# Editing a minibinder against sesame nuclear transport factor 2

The starting design was a 64-residue minibinder with three helices, modelled against nuclear transport factor 2 from Sesamum.

Target sequence: MATAFPLPVTAAQVGTYFVGQYYQMLQNQPDFIHQFYSDASTMLRIDGNTRETATAMLQIHQLVMSLNYTGIEIKTAHSLESWNGGVLVMVSGSVHAKDFNGRKKFIETFFLAPQEKGYFVLNDIFHYVDEEQICSIQLPIYLRAISIPSSILRLQSRDKVDSFILILLENIIIFT

Starting binder: SEEEEAEEFLKEKFEESGVDVDFDNLTEESMEEAQQKLMKANYDKPGIFGFFPYFHLYYIRFKQ

The two are predicted to dock like this:
């Protein structure tokens, strides 16, 4: 019995549709967000100082209902075909919520796993990002290990630090 | 035909959930309505939204 969908679906088509529906629902109907997931799913949320993990639909629903987002803007969205027909989706944007002033920038990565008829979010990693946080975390560690003189860093901080950061970025996946 | 095969694939899912869809007269509005009905009928079921890219592609390809 041929029950497979006969039209080819690209990773880009799946990812674009998913991003639109997911964030529209997160903002307007968050009570339904758990329907993107399954009981095999894991959501990890990172907020600088804290890590939260939710597994399975009930915990994910409870976590999402606690967010209280009032505004969501998507800046970029990228999709990549992955292992076993899955789709990786990487999103950057910003959110506003009652709990804080202003907007917080985020990067969120989803792995959409295939299921009998469609896809579901198997893994979801969300983290708030700060423009200085990435540089601050890396520079102190590398400065100590490399023994770079302070006078060189201060005199050439724009040029040398930028070059050093580019070398680090080439060896570390950085979401923008 | 590809249209008939795609429609049969989609119809099977809606029938499983007891949602009646008029595939002959599908519009953006009736597609959105069908999606809402499927969401509500399957509130506690996993992965419902993973099906909708296929429904949306069918509409764009054959009905728009």
């Amino acid at each position: 019995m041929a029950t497979a969908f006969p039209l080819p679906v690209t990773a880009a088509q799946v990812g674009t549709y998913f991003v639109g529906q997911y964030y529209q629902m997160l903002q307007n109907q968050p009570d339904f967000i758990h329907q993107f997931y399954s009981d095999a799913s894991t959501m990890l949320r990172i907020d600088g100082n804290t890590r939260e993990t939710a597994t399975a639909m009930l915990q994910i629903h409870q976590l999402v209902m606690s967010l209280n987002y009032t505004g969501i803007e998507i800046k970029t969205a990228h999709s990549l075909e992955s292992w076993n027909g899955g789709v990786l989706v990487m999103v950057s944007g910003s959110v506003h919520a009652k709990d804080f002033n202003g907007r917080k920038k985020f990067i969120e990565t989803f792995f959409l796993a295939p299921q009998e008829k469609g896809y579901f979010v198997l893994n979801d990693i969300f983290h708030y990002v700060d423009e200085e946080q990435i540089c601050s975390i890396q520079l102190p560690i590398y400065l100590r290990a490399i023994s770079i003189p302070s006078s060189i860093l201060r005199l050439q901080s724009r040029d040398k630090v930028d070059s050093f950061i580019l070398i680090l970025l080439e060896n570390i996946i950085i979401f923008t | 035909s590809e249209e008939e095969e795609a429609e049969e694939f989609l119809k099977e899912k809606f029938e499983e959930s007891g949602v009646d869809v008029d595939f002959d007269n599908l519009t953006e509005e009736s597609m959105e309505e069908a999606q809402q009905k499927l969401m509500k009928a399957n509130y506690d079921k996993p992965g419902i939204f993973g099906f909708f890219p296929y429904f949306h592609l069918y509409y764009i390809r054959f009905k728009q």

The binder's first helix lay along the target's N-terminal stretch and reached target Lys117. Its second helix and the following loop met the target surface around Phe32 and Gln35, while its third helix rested against target Tyr17 and Tyr119.

Every structure and outcome here was computed, and none was measured in an experiment. Each mutant was built from the working design, the best so far, and compared with it. Residues belong to the binder unless marked as the target's.

## 1. p.Glu12Tyr and p.Met39Ile

This mutant was a poorer predicted binder. Glu12, in the first helix, had formed a salt bridge with target Lys117, which uncharged tyrosine could only lean against. In the second helix, Met39 had spanned target Met25 and Phe32, but the shorter isoleucine missed Met25. Either loss may have mattered, and neither edit was kept.

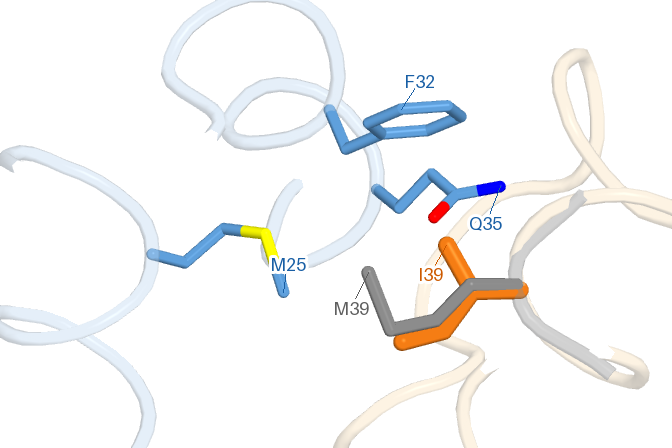
The p.Met39Ile site with target Met25, Phe32 and Gln35, showing the old side chain in gray, the new in orange and target residues in blue. In every panel, a dashed line is a polar contact in that particular model; a bond that most other predictions lack is treated as absent in the text.

## 2. p.Ala6Tyr, p.Gly50Pro and p.Tyr58Arg

Predicted affinity was lower, and the edits were dropped. The binder shifted, with Tyr6 meeting target Lys117 where alanine had touched target Phe5 and Pro6. The backbone hydrogen bond from Gly50 to target Tyr119 vanished, plausibly because proline lacks an amide hydrogen and restricts the chain. Arg58 gave up tyrosine's marginal contact with target Phe5.

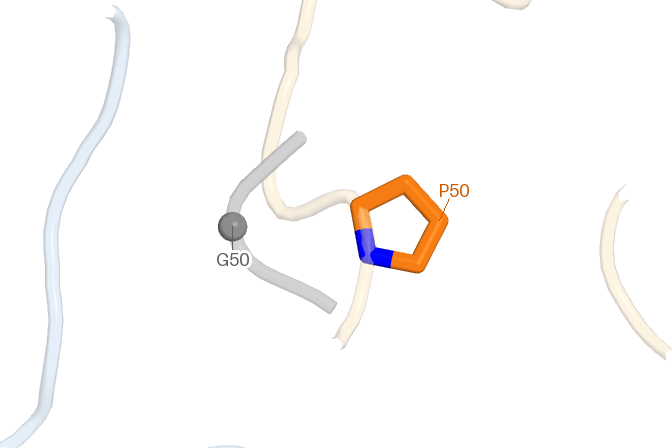
The p.Gly50Pro site, with no target residue near enough to draw.

## 3. p.Leu10Ile, p.Asp44Ile and p.Tyr54Met

The model judged this mutant far less likely to bind, and it was discarded. Leu10 and Tyr54 had both touched target Phe5, with Tyr54 also covering target Val9 and Gly118, while Asp44 only grazed target Met57. Disturbed packing around target Phe5 was a possible cause, but no reliable complex emerged to inspect.

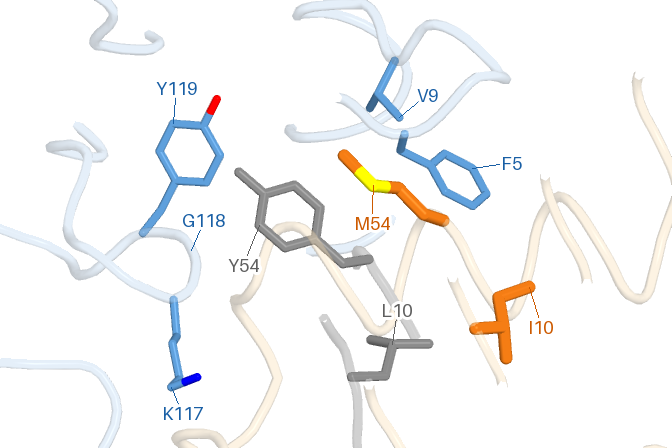
The p.Tyr54Met and p.Leu10Ile sites beside target Phe5, Val9 and Gly118.

## 4. p.Met39Phe, p.Tyr43Gly and p.Pro53Phe

These edits brought a predicted loss and were rejected. The binder's placement became uncertain. In the loop, Tyr43 had hydrogen-bonded to target Asp31 and nestled against target Phe32 and His34, using a side chain that glycine lacks. The bulky rings replacing Met39 and Pro53, the latter beside target Tyr17, may also have fitted poorly.

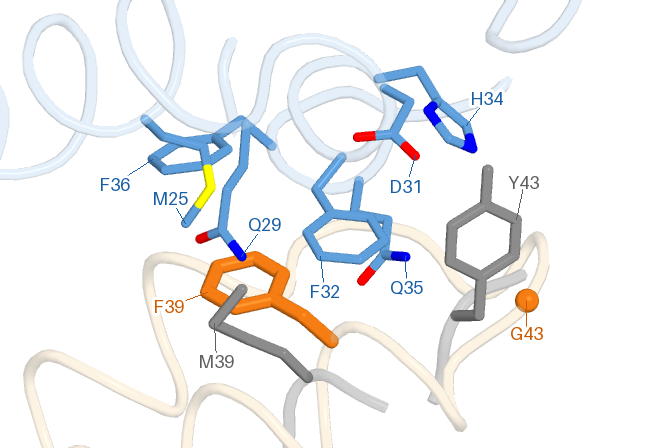
The p.Met39Phe and p.Tyr43Gly sites near target Met25, Asp31, Phe32 and His34.

## 5. p.Phe9Met and p.Glu16Phe

The mutant was predicted to bind more weakly, so the working design stood. Phe9 had bridged the target's N-terminal residues and target Lys117, whereas the narrower methionine retained only target Ala4 and Phe5. Phe16 found no lasting partner in place of glutamate's faint contact with target Lys117.

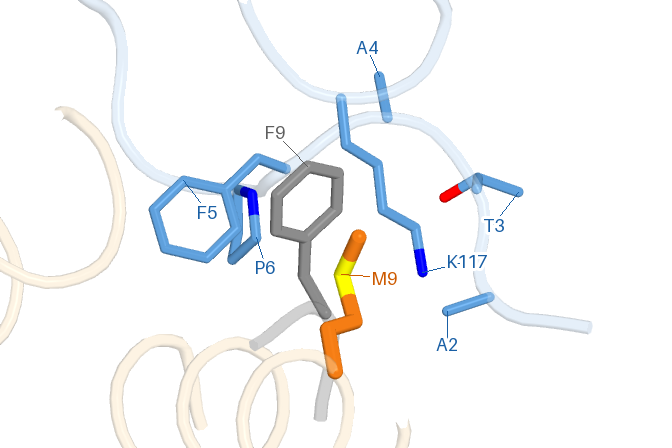
The p.Phe9Met site with target Thr3, Ala4, Phe5 and Lys117.

## 6. p.Gln35Trp and p.Met39Gln

Predicted affinity was much lower, and both edits were abandoned. The binder's Gln35 had hydrogen-bonded to target Tyr17. Tryptophan may have crowded that spot, and polar Gln39 probably suited target Met25 and Phe32 less than methionine did. Without a dependable pose, both explanations remained tentative.

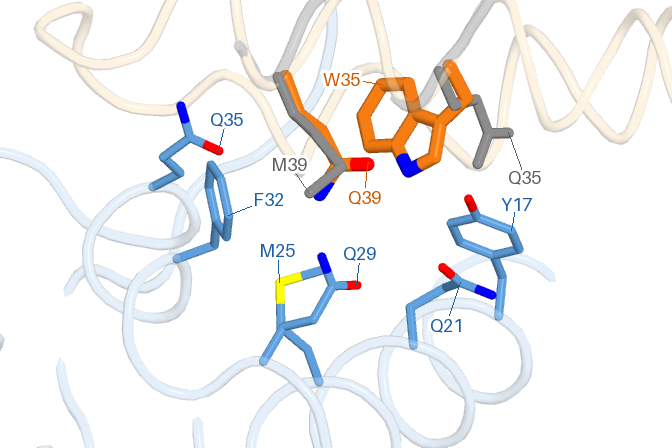
The p.Met39Gln and p.Gln35Trp sites, overlaid on the earlier pose, with target Tyr17, Met25 and Phe32.

## 7. p.Glu5Gln and p.Ile48Leu

Predicted binding was essentially unchanged, and the edits were not adopted. Gln5 touched target Pro6 just as glutamate had. At the start of the third helix, Leu48 preserved the backbone hydrogen bond to target Gln35 and added some packing there, with no evident net benefit.

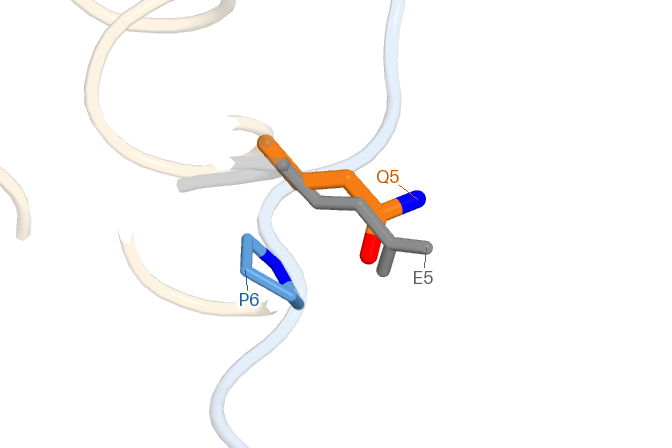
The p.Glu5Gln site beside target Pro6.

## 8. p.Tyr43Asn and p.Arg61Phe

This much poorer predicted binder was set aside. The model could not place it with confidence. Asparagine can form hydrogen bonds, but it probably lacked the reach and ring surface that Tyr43 offered target Asp31, Phe32 and His34. Replacing Arg61, which had lain against target Leu7, may have contributed.

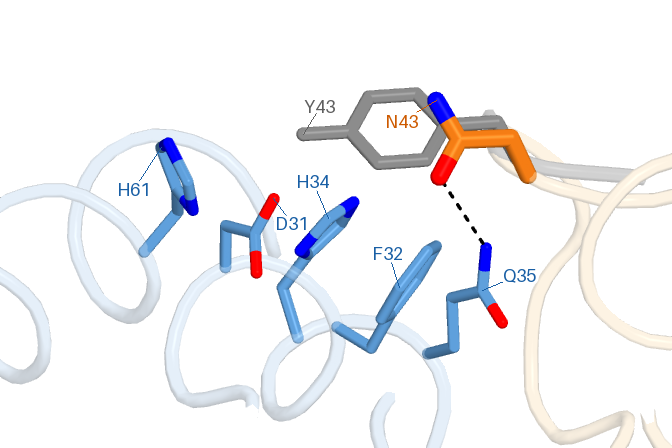
The p.Tyr43Asn site with target Asp31, Phe32 and His34.

## 9. p.Ile48Thr and p.Pro53Leu

By the model, this mutant was more likely to bind, and it became the working design. Pro53 had touched only target Tyr17, but leucine extended to target Phe5, Val14 and Tyr119 as well. Filling this largely hydrophobic patch may have helped, as may removing proline from a helix. Thr48 kept the backbone bond to target Gln35 and packed against it, while Phe49 gained contacts with target Tyr17 and Phe18.

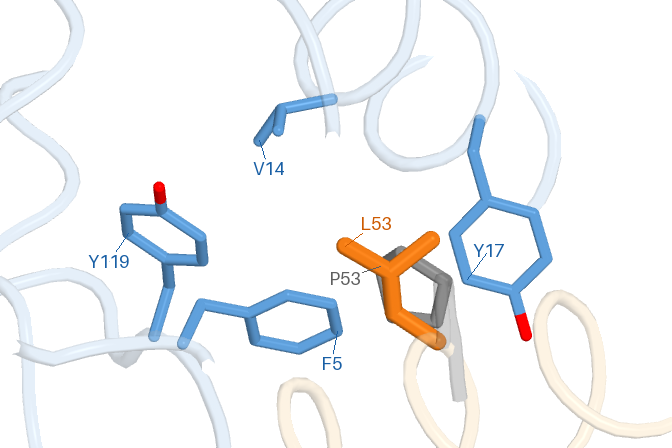
The p.Pro53Leu site among target Phe5, Val14, Tyr17 and Tyr119.

## 10. p.Asn42Tyr, p.Leu53Glu and p.Tyr58Trp

Predicted affinity stayed about level, and the working design was retained. Glu53 lost target Phe5 and Val14 but stayed against target Tyr17 and Tyr119, hydrogen-bonding to the latter's backbone. That bond may have offset the lost packing, so a hydrophobic residue did not appear essential here. Tyr42 preserved the loop's backbone bond to target Gln35, and Trp58 merely brushed target Leu7.

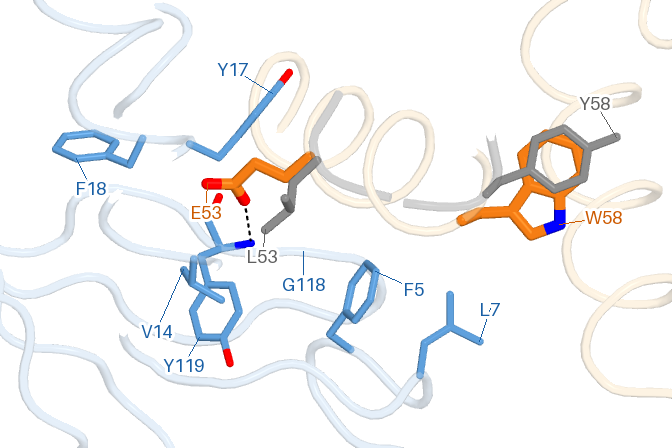
The p.Leu53Glu and p.Tyr58Trp sites with target Leu7, Val14, Tyr17 and Tyr119.

## 11. p.Phe49Ile and p.Phe52Val

A large predicted loss ruled out this pair. Phe49 had sat among target Tyr17, Phe18, Gln21 and Phe36, and the backbone of Phe52 had bonded to target Tyr17. Both replacements were smaller and beta-branched, a shape that helices tend to disfavor. This may have unsettled the third helix, although the pose was too uncertain to tell.

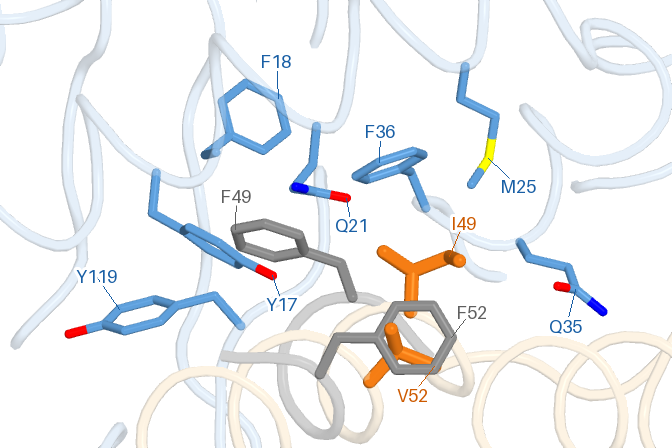
The p.Phe49Ile and p.Phe52Val sites near target Tyr17, Phe18, Gln21 and Phe36.

## 12. p.Asn42Ile and p.His56Tyr

The mutant was predicted to bind far more weakly and was not kept. Ile42 still made the backbone bond to target Gln35, and Tyr56 lay against target Tyr17 as histidine had. These contacts did not explain the decline.

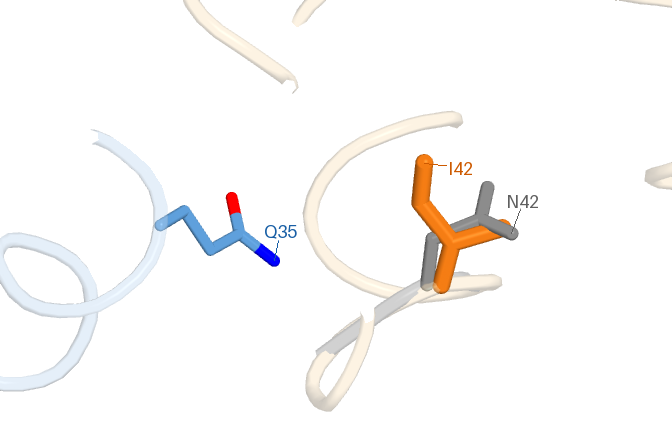
The p.Asn42Ile site beside target Gln35.

## 13. p.Glu28Leu, p.Lys40Glu and p.Asn42Asp

This was a better predicted binder, and all three edits were carried forward. Position 28 stayed clear of the target, Glu40 touched target Phe32 as lysine had, and Asp42 retained the backbone bond to target Gln35. Elsewhere, contacts were both gained and lost around target Phe5. The altered charge may have helped, but the contacts offered no clear reason.

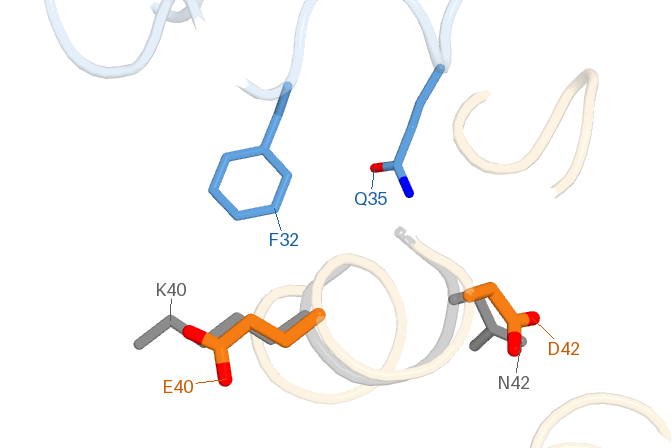
The p.Lys40Glu and p.Asn42Asp sites with target Phe32 and Gln35.

## 14. p.Phe9Tyr and p.Arg61Val

Binding became less likely in the model, and the edits were dropped. Tyr9 kept target Lys117 but lost phenylalanine's contact with target Glu116. The short Val61 no longer reached target Pro6. Ala6, Tyr58 and Phe62 also parted from target Phe5, suggesting a looser hold on the target's N-terminal stretch.

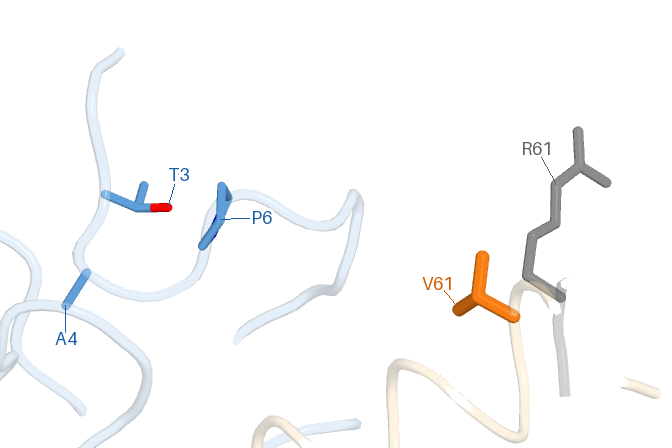
The p.Arg61Val site near target Thr3, Ala4 and Pro6.

## 15. p.Tyr43Leu and p.Phe49Leu

Predicted affinity fell sharply, leaving the working design in place. Leu43 preserved the backbone bonds and still touched target Phe32. Having no hydroxyl, however, it lost tyrosine's hydrogen bonds to target Asp31 and His61, a plausible source of the decline. Leu49 also moved from target Tyr17, Phe18 and Gln21 toward target Met25 and Gln35.

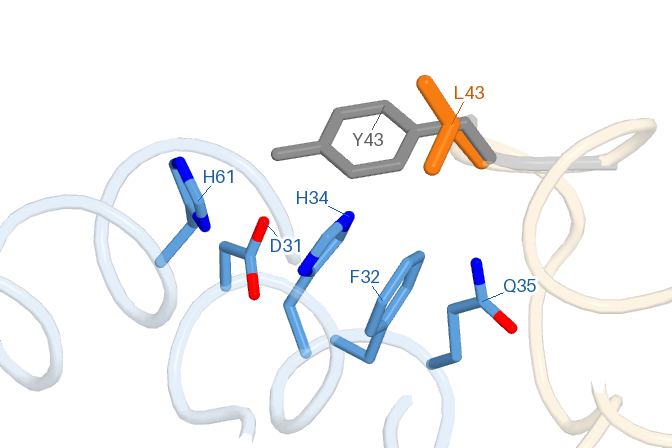
The p.Tyr43Leu site with target Asp31, Phe32, His34 and His61.

## 16. p.Phe49Gln and p.His56Phe

The mutant was predicted to bind more tightly and became the working design. Gln49 packed against target Met25, Gln35 and Phe36, much as leucine had, but its amide allowed an extra hydrogen bond to target Gln35. Phe56 turned histidine's glancing contact with target Tyr17 into fuller packing and reached target Leu169, a nonpolar partner suited to its ring. Either edit, or both, could have supplied the predicted gain.

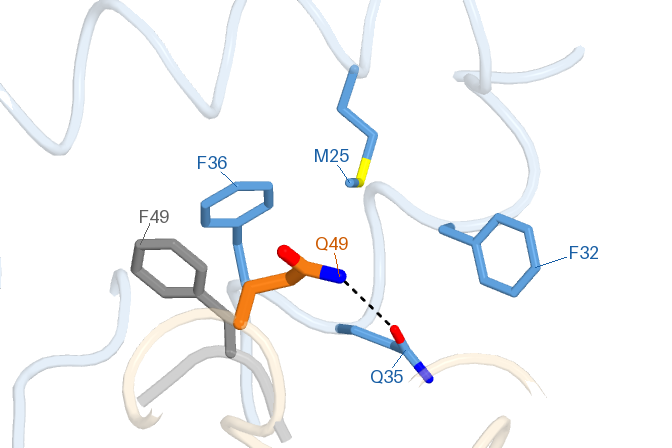
The p.Phe49Gln site with target Met25, Phe32, Gln35 and Phe36.

## 17. p.Gln35Lys and p.Thr48Ile

The pair made no appreciable difference to predicted affinity and was not adopted. The binder's Gln35 had only skimmed target Tyr17, and lysine instead hydrogen-bonded to target Gln21. Asp42 lost its backbone bond to target Gln35, perhaps cancelling any benefit. Ile48 reproduced threonine's contacts.

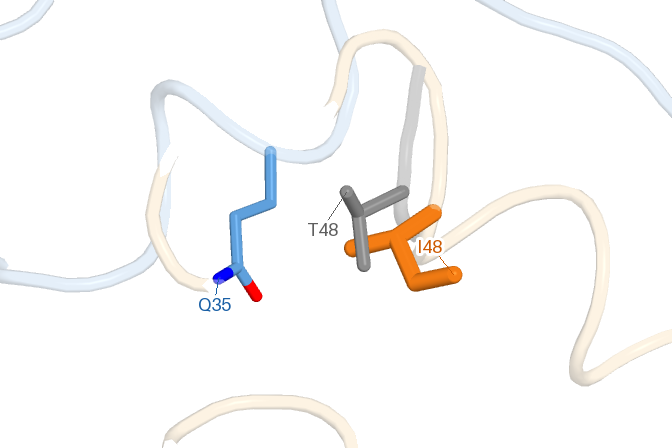
The p.Thr48Ile site beside target Gln35.

## The final design

Mutant 16 was the best overall, a far better predicted binder than the start, with a confidently modelled interface. It carried p.Glu28Leu, p.Lys40Glu, p.Asn42Asp, p.Ile48Thr, p.Phe49Gln, p.Pro53Leu and p.His56Phe.

Final binder: SEEEEAEEFLKEKFEESGVDVDFDNLTLESMEEAQQKLMEADYDKPGTQGFFLYFFLYYIRFKQ

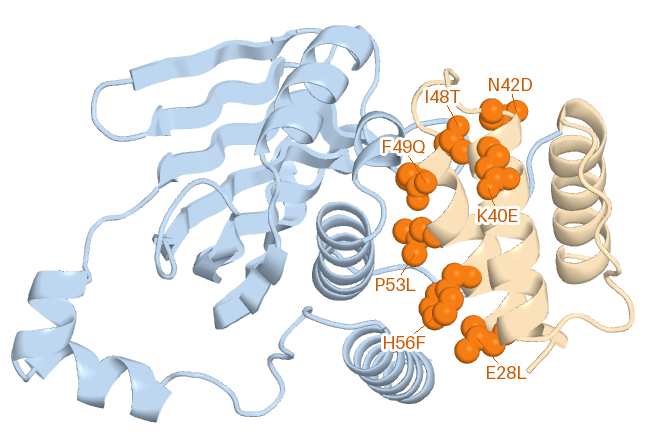
The final complex, with the target in pale blue, the binder in pale orange and side chains that differ from the start as orange spheres.

## What the predictions favored

Because edits always came in groups, these preferences are inferences. The interface centered on target Gln35, which received backbone hydrogen bonds from binder positions 39, 42, 43 and 47 to 49. Around it, the predictions favored Tyr43, whose ring and hydroxyl served target Asp31, Phe32, His34 and His61, and the flexible, nonpolar Met39 across target Met25 and Phe32. Every mutant that replaced either was a poorer predicted binder.

Along the third helix, they favored a hydrogen-bonding glutamine at 49, together with Leu53 and Phe56 against target Tyr17. Glutamate appeared tolerable at 53, and position 48 accepted threonine, isoleucine or leucine. Toward target Phe5 and Lys117, they supported keeping the aromatic Phe9 and Tyr54 and the acidic Glu12.

Substitutions to avoid, each seen only alongside other edits, included proline at 50, tryptophan at 35, tyrosine at 56, beta-branched residues at 42, 49 and 52, and nonpolar replacements for Arg61.